# Design review: a minibinder for UDP-glucose 6-dehydrogenase

The target was a Bacteroidota UDP-glucose 6-dehydrogenase, possibly a single domain of it. The enzyme oxidizes UDP-glucose to UDP-glucuronic acid.

Target sequence: MEATENVNISQKVILVSEIEKYFEGNLEGKTIAMWGLAFKANTDDIREASSLDNINLLLQKGAKIVAYDLIAEENVRKLLGDKISYAKTMYDALEKADALFIATEWPEFKNPNFEMMAKKMNNKAIFDGRNMYPLEVPEQNGFYYKSIGRKTIQ

The site was built mostly from loops and helices. It offered nonpolar side chains, including L70, I71, Y91 and M116, among charged ones such as D92, E108, E115 and K119. The binder, 92 residues long, met it with two helices.

Starting binder sequence: GPAERELYLIVLRFEREFGYFQEELRRAVENGDPEEDIDLIRRNLPHITRNSMDMLQDFIDKYGDDDGADEEEVEEAKEVRRRLRRLLARLQ

This is the structural model for those sequences.
Amino acid sequence: MEATENVNISQKVILVSEIEKYFEGNLEGKTIAMWGLAFKANTDDIREASSLDNINLLLQKGAKIVAYDLIAEENVRKLLGDKISYAKTMYDALEKADALFIATEWPEFKNPNFEMMAKKMNNKAIFDGRNMYPLEVPEQNGFYYKSIGRKTIQ
Amino acid sequence: GPAERELYLIVLRFEREFGYFQEELRRAVENGDPEEDIDLIRRNLPHITRNSMDMLQDFIDKYGDDDGADEEEVEEAKEVRRRLRRLLARLQ
């Protein structure tokens, strides 16, 4: 038994617990938009993608998921089918979403239109597993922003 | 190769996103949506275009240093970026 292995597993899914905390322990009926399904940018490989572990946990807790990943969607659809929904664009995924989970560092997510995101989403909340943004960016746009190993922006 | 695939994906993403919001804009105008909502959609088109130009510049920077191994892809990326710059000017 390795303490390092246990830390790796808990870090892969730590943001699900943060999402759950944000909704005060209740994910039933919440819609979580997911940007990215692939293990890394520029691949469709999903074998070790943390996104699948996070999806399964969120579904187990009663959330609905709408995912966007132009490249990896086909492989995920073969695995999960209709258990989740799939969006055609990154902003289509956000329509009436209660929170955004960023799982893959695709370049198109680097400079999003925060005004459009705010218009689409029910809550201005981002849970970023890839640390895509300097903290001041979501802050200046009024977003709750939880990332890895950095302070939470409220 | 990897550069060719990466460039293809940048262009594909631009075409899908830009086309989606062109259609959204057309529908919003035809449906008589509130002017504020129409203006938001309209402003998203130059944002999408600029984001793609930035991704193309990053591509050019990344592959421009490899002893000319990806020269054709780098030159194509520059040409696409110039076309997007002209599009951006027309959108503003």

The first helix ran from the target's N42, past L70, to Y91 and D92. The second lay along the target from P107 to K119. Every structure and binding effect here was computed, and none was measured.

## The second helix near the target's M116

The first variant replaced N with H at position 44, in the binder's second helix. The asparagine had hydrogen-bonded to the target's N113 and rested against M116. The variant showed better predicted binding than the starting design. Histidine kept both interactions and also reached the target's Y91, while the binder's E17 gained a hydrogen bond to the backbone of target M90. The ring probably helped by covering more surface while remaining polar enough for N113. H44 was carried forward.

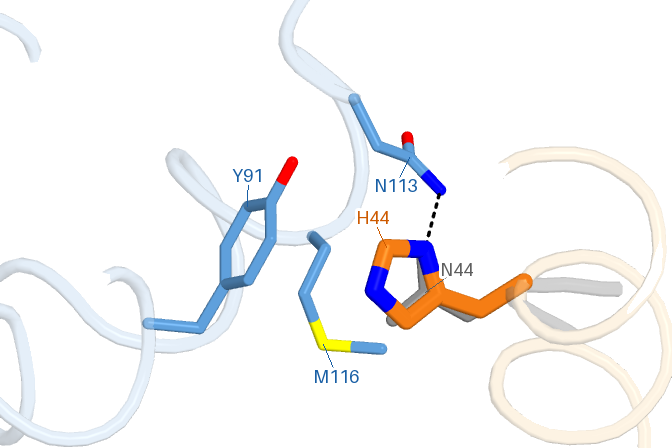
N to H at position 44, with the old side chain in gray, the new one in orange and the target's Y91, N113 and M116 in blue. Here and below, any dashes link polar atoms that lie close in one sampled model; the text goes by what most predictions agree on, which may be fewer bonds.

One turn away, L to N at position 40 changed a leucine that lay against the target's E115, M116 and K119. Relative to the best design so far, this variant was predicted to bind far worse. No reliable pose emerged, so its contacts could not be read. Leucine probably suited the methionine and the carbon stems of the charged residues much better than a polar amide did.

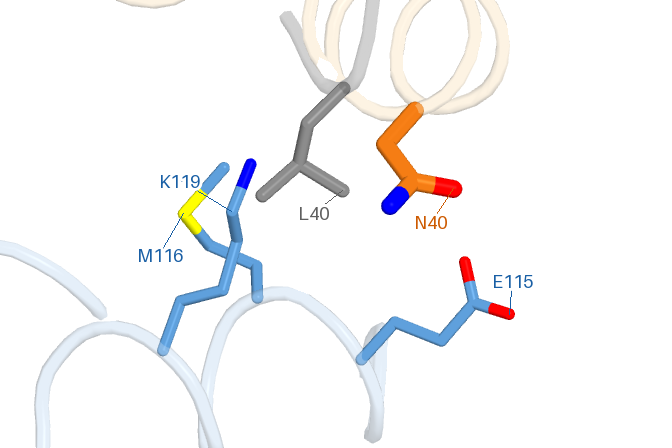
L to N at position 40, beside the target's E115, M116 and K119.

## Along both helices

The next variant combined E to L at position 6 with M to N at position 55. The glutamate, in the first helix, had only grazed the target's N42; the methionine, in the second, had leaned on P107 and E108. I'd call the pair a heavy loser for predicted binding. Binder L6 stayed peripheral, and N55 hardly reached the methionine's partners. A new salt bridge from binder E24 to target K120 did not compensate. Losing the long nonpolar side chain seemed the likelier cause, though neither replacement was tested alone.

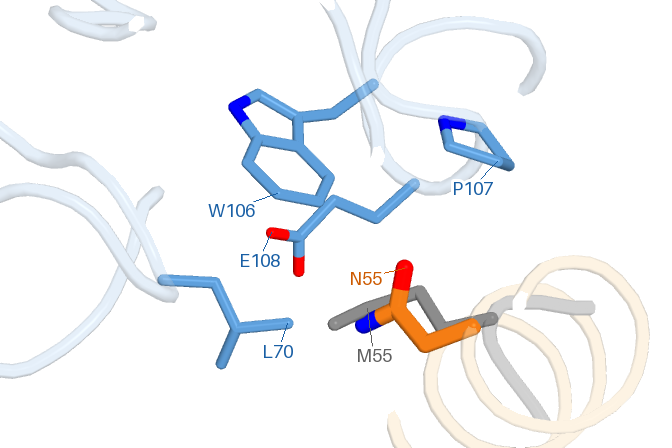
M to N at position 55, with the old binder laid onto the new pose near the target's L70, W106, P107 and E108.

E to K at position 6 came with H to L at position 44, changing both the glutamate near the target's N42 and the histidine that touched Y91, N113 and M116. In this binder, the pair reduced predicted binding. Binder K6 found no lasting partner. L44 touched the same residues as histidine but could not hydrogen-bond to target N113, and binder E17 lost its bond to target M90. This suggested that position 44 needed polarity as well as bulk, although the charge reversal at position 6 may have contributed.

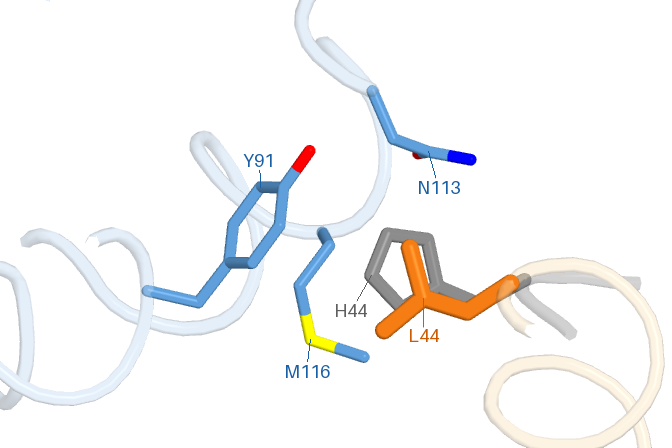
H to L at position 44, among the target's Y91, N113 and M116.

In the first helix, R to K at position 16 was paired with F to Y at position 21. The arginine had lain against the target's L70, and the phenylalanine against Y91 and M116. The variant showed essentially unchanged predicted binding. Binder K16 only brushed L70, while Y21 kept Y91, left M116 and hydrogen-bonded to target T89. Either both conservative replacements were tolerated, or a gain offset a loss. The pair was not kept.

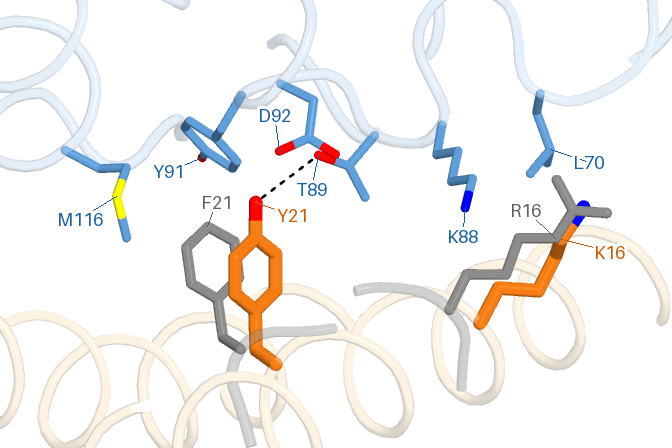
F to Y at position 21 and R to K at position 16, with target residues including L70, T89, Y91 and M116.

R to Y at position 5 accompanied L to Y at position 40. The arginine had skimmed the target's N42, D44 and I71, and the leucine had covered E115, M116 and K119. Compared with the best design so far, the pair was expected to bind worse. Binder Y5 remained marginal, while Y40 kept M116 and K119 but lost E115. Binder E17 also lost its hold on target T89 and M90 and sat near the like-charged E108. The larger ring may have fitted the leucine's space poorly, but its effect was not isolated.

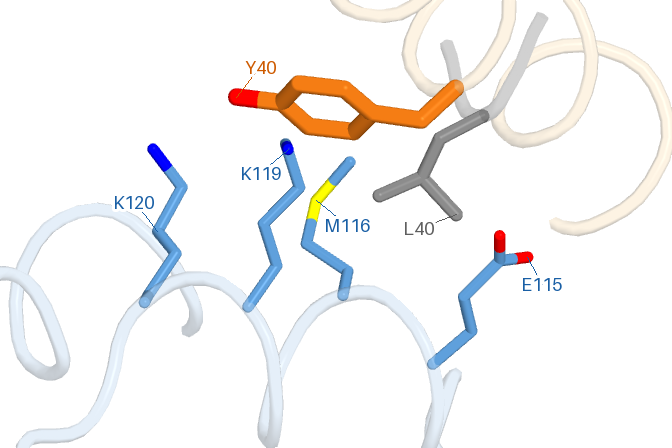
L to Y at position 40, next to the target's E115, M116, K119 and K120.

N to R at position 51 replaced a second-helix asparagine that lightly touched the target's E108 and N111. I'd call this a loser for predicted binding. Arginine lay against E108 but formed no salt bridge with it, and binder M55 lost its own contact there. Binder E17 again left target T89 and M90 and approached E108. The long side chain probably disturbed its neighbours without gaining a useful charge pair.

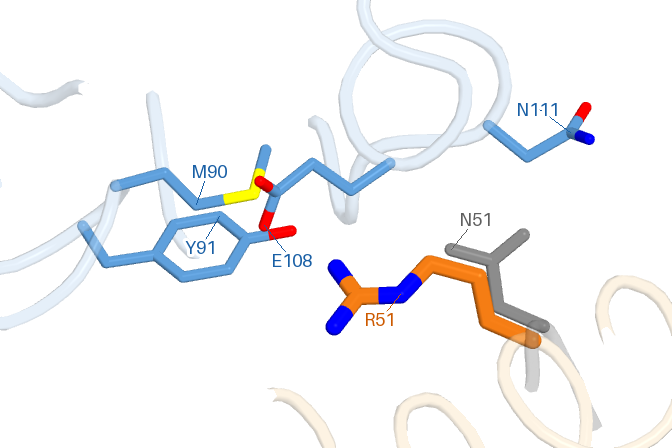
N to R at position 51, near the target's M90, Y91, E108 and N111.

L to R at position 12 altered a first-helix leucine that sat against the target's L70. In this binder, the replacement lowered predicted binding. Arginine made only glancing contact with L70, and across the interface binder H47 lost its hydrogen bond to the backbone of target N113. A flexible, charged side chain was probably a poor substitute in a leucine-to-leucine contact.

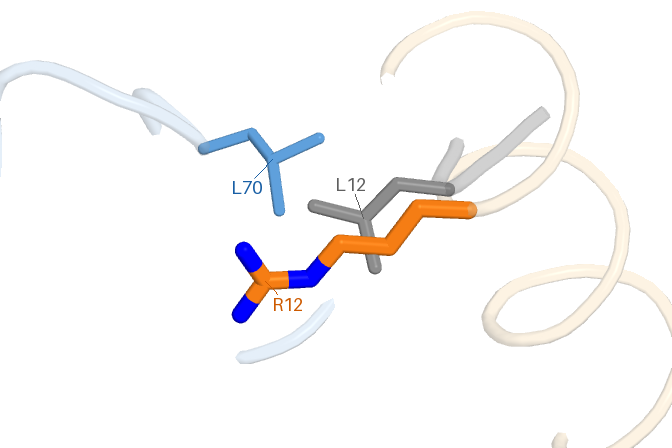
L to R at position 12, opposite the target's L70.

L to Q at position 9 was combined with H to N at position 47. The leucine had touched the target's I71, while the histidine had rested on N111 and N113 and hydrogen-bonded to their backbone. The variant showed much poorer predicted binding. Binder Q9 still met I71, but N47 lost the hydrogen bonds and scarcely reached N113. Asparagine was probably too short to grip this loop, though placing a polar glutamine against isoleucine may also have been costly.

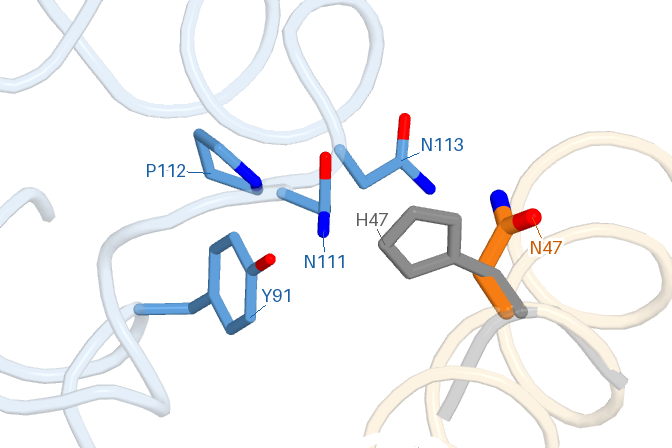
H to N at position 47, by the target's Y91, N111, P112 and N113.

R to S at position 5 shortened the arginine that skimmed the target's N42, D44 and I71. Relative to the best design so far, it was predicted to bind about the same. Serine made no persistent contact, and the rest of the interface held. The arginine evidently contributed little at this edge, but it stayed in the design.

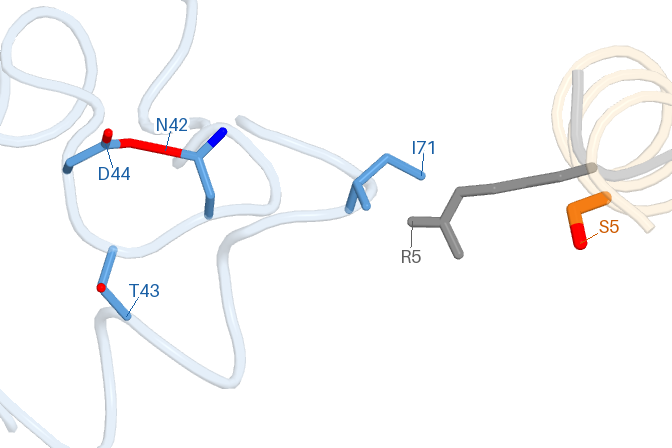
R to S at position 5, near the target's N42, T43, D44 and I71.

## Around the target's Y91 and M116

L to R at position 40 put a positive charge where leucine had met the target's E115, M116 and K119. I'd call it a clear and large loser for modelled binding. The complex could not be placed with confidence. Although E115 offered an opposite charge, arginine would also have faced K119 and removed the nonpolar cover from M116, which may explain the result.

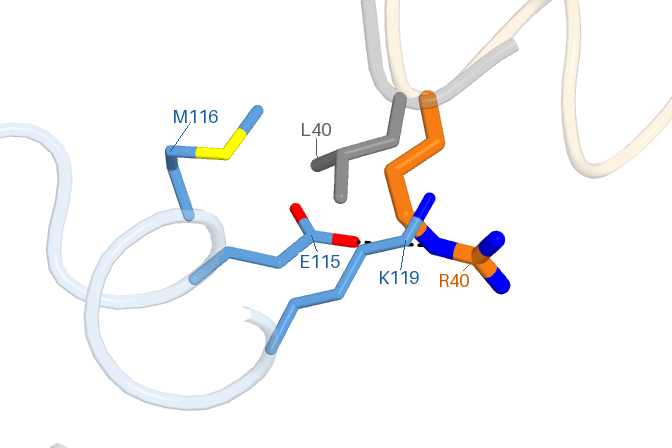
L to R at position 40, with the target's E115, M116 and K119.

Y to A at position 20 removed a first-helix ring that lay against the target's T89 and D92 and hydrogen-bonded to D92. In this binder, the replacement sharply reduced predicted binding. Alanine held no contact and the pose shifted. Binder F21 lost target Y91 and M116, and binder E17 lost its bond to target M90. The tyrosine apparently anchored this part of the helix, though the variant could not separate the ring's role from the hydroxyl's.

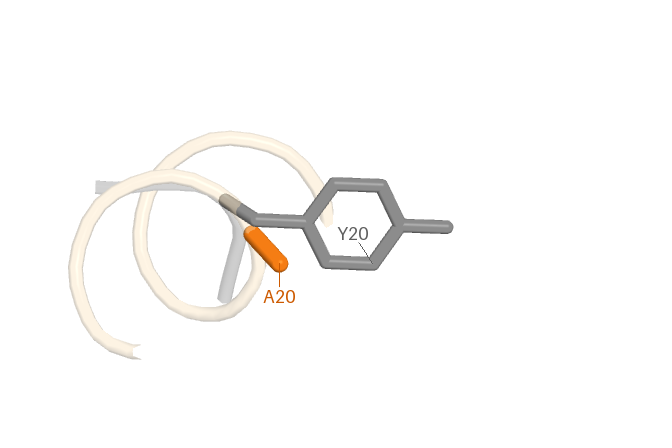
Y to A at position 20, with the old binder laid onto the new pose and no target residue near enough to draw.

F to P at position 21 came with N to K at position 51. The phenylalanine had touched the target's Y91 and M116, and the asparagine had brushed E108 and N111. The variant showed far poorer predicted binding and gave no dependable pose. Proline lacks the backbone hydrogen that a helix needs and may have distorted the first helix, but the lysine could have shared the blame.

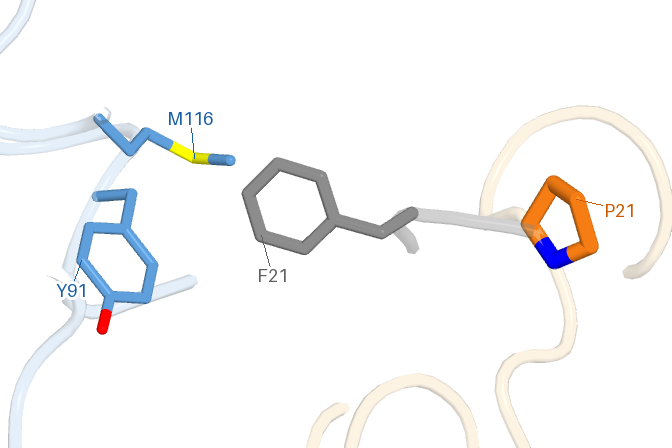
F to P at position 21, beside the target's Y91 and M116.

N to K at position 51 was also paired with L to F at position 40, changing the asparagine near the target's E108 and the leucine over E115, M116 and K119. Against the best design so far, this pair was expected to bind much worse. Binder F40 kept the leucine's partners, and K51 hydrogen-bonded to the backbone of target E108. However, binder E17 and H47 lost their bonds to the backbone of target M90 and N113, respectively. The local contacts did not explain so large a drop; either larger side chain may have unsettled the fit.

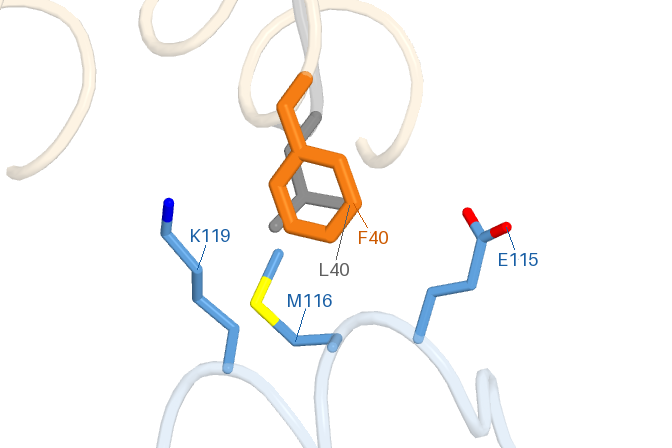
L to F at position 40, against the target's E115, M116 and K119.

F to L at position 21 removed the ring that touched the target's Y91 and M116. I'd call this neutral for predicted binding. Leucine made no stable contact, while binder E24 gained a salt bridge to target K120 and binder D37 settled against target K119. The ring seemed dispensable, perhaps because these neighbours compensated. F21 was retained.

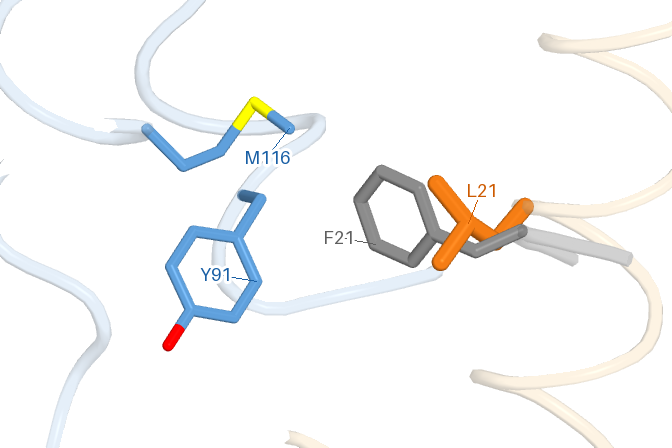
F to L at position 21, near the target's Y91 and M116.

## The first helix near the target's L70

E to S at position 6 was combined with R to W at position 13. The glutamate had grazed the target's N42, and the arginine had lain against E108. In this binder, the pair greatly boosted predicted binding. Binder S6 remained marginal, but W13 spanned the target's L70, M90 and E108. Binder L9 also reached target N42, R16 hydrogen-bonded to the backbone of target L70, and H47 met target P112. The broad indole ring probably covered nonpolar surface that arginine had used poorly, although no variant separated it from the serine. Both replacements were kept.

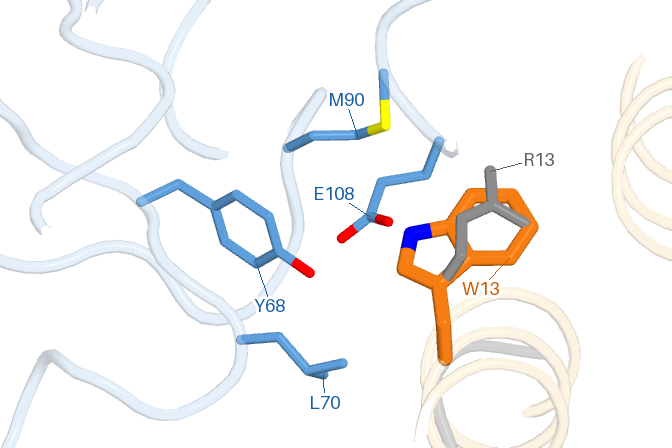
R to W at position 13, among the target's Y68, L70, M90 and E108.

## The interface as a whole

The best design overall carried E to S at position 6, R to W at position 13 and N to H at position 44. It was predicted to bind far better than the starting design, with a confidently modelled interface.

Final binder sequence: GPAERSLYLIVLWFEREFGYFQEELRRAVENGDPEEDIDLIRRHLPHITRNSMDMLQDFIDKYGDDDGADEEEVEEAKEVRRRLRRLLARLQ

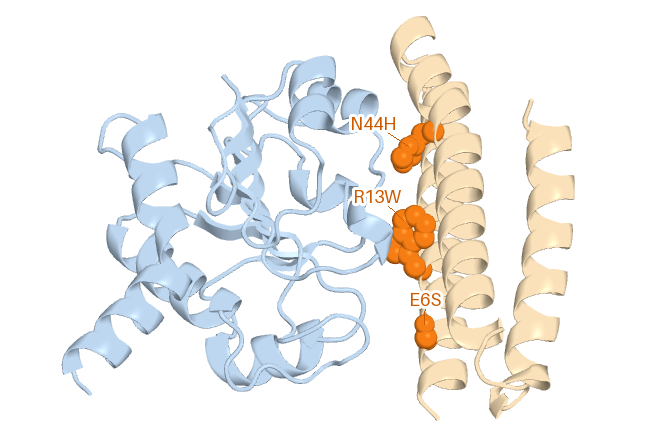
The final complex, with the target in pale blue, the binder in pale orange and the side chains that differ from the start as orange spheres.

On the first helix, the predictions favored nonpolar cover around the target's L70 and M90: leucine at binder position 12 and, with serine at 6, tryptophan at 13. They also favored tyrosine at 20, whose ring and hydroxyl met the target's T89 and D92.

On the second helix, they favored leucine at binder position 40 over the target's M116, and histidine at 44, offering both a ring and a hydrogen bond to target N113. Binder L9, H47 and M55 looked worth keeping, though each was changed only alongside another residue. The salt bridges from binder D37 and R43 to target K119 and E115 went untested.

Binder position 5 tolerated serine, and position 21 tolerated leucine. The predictions argued against polar or charged residues at 12 and 40 and against shrinking the side chain at 20. They also disfavored long basic residues at 51 and, less conclusively, aromatic rings at 40 and proline within the first helix.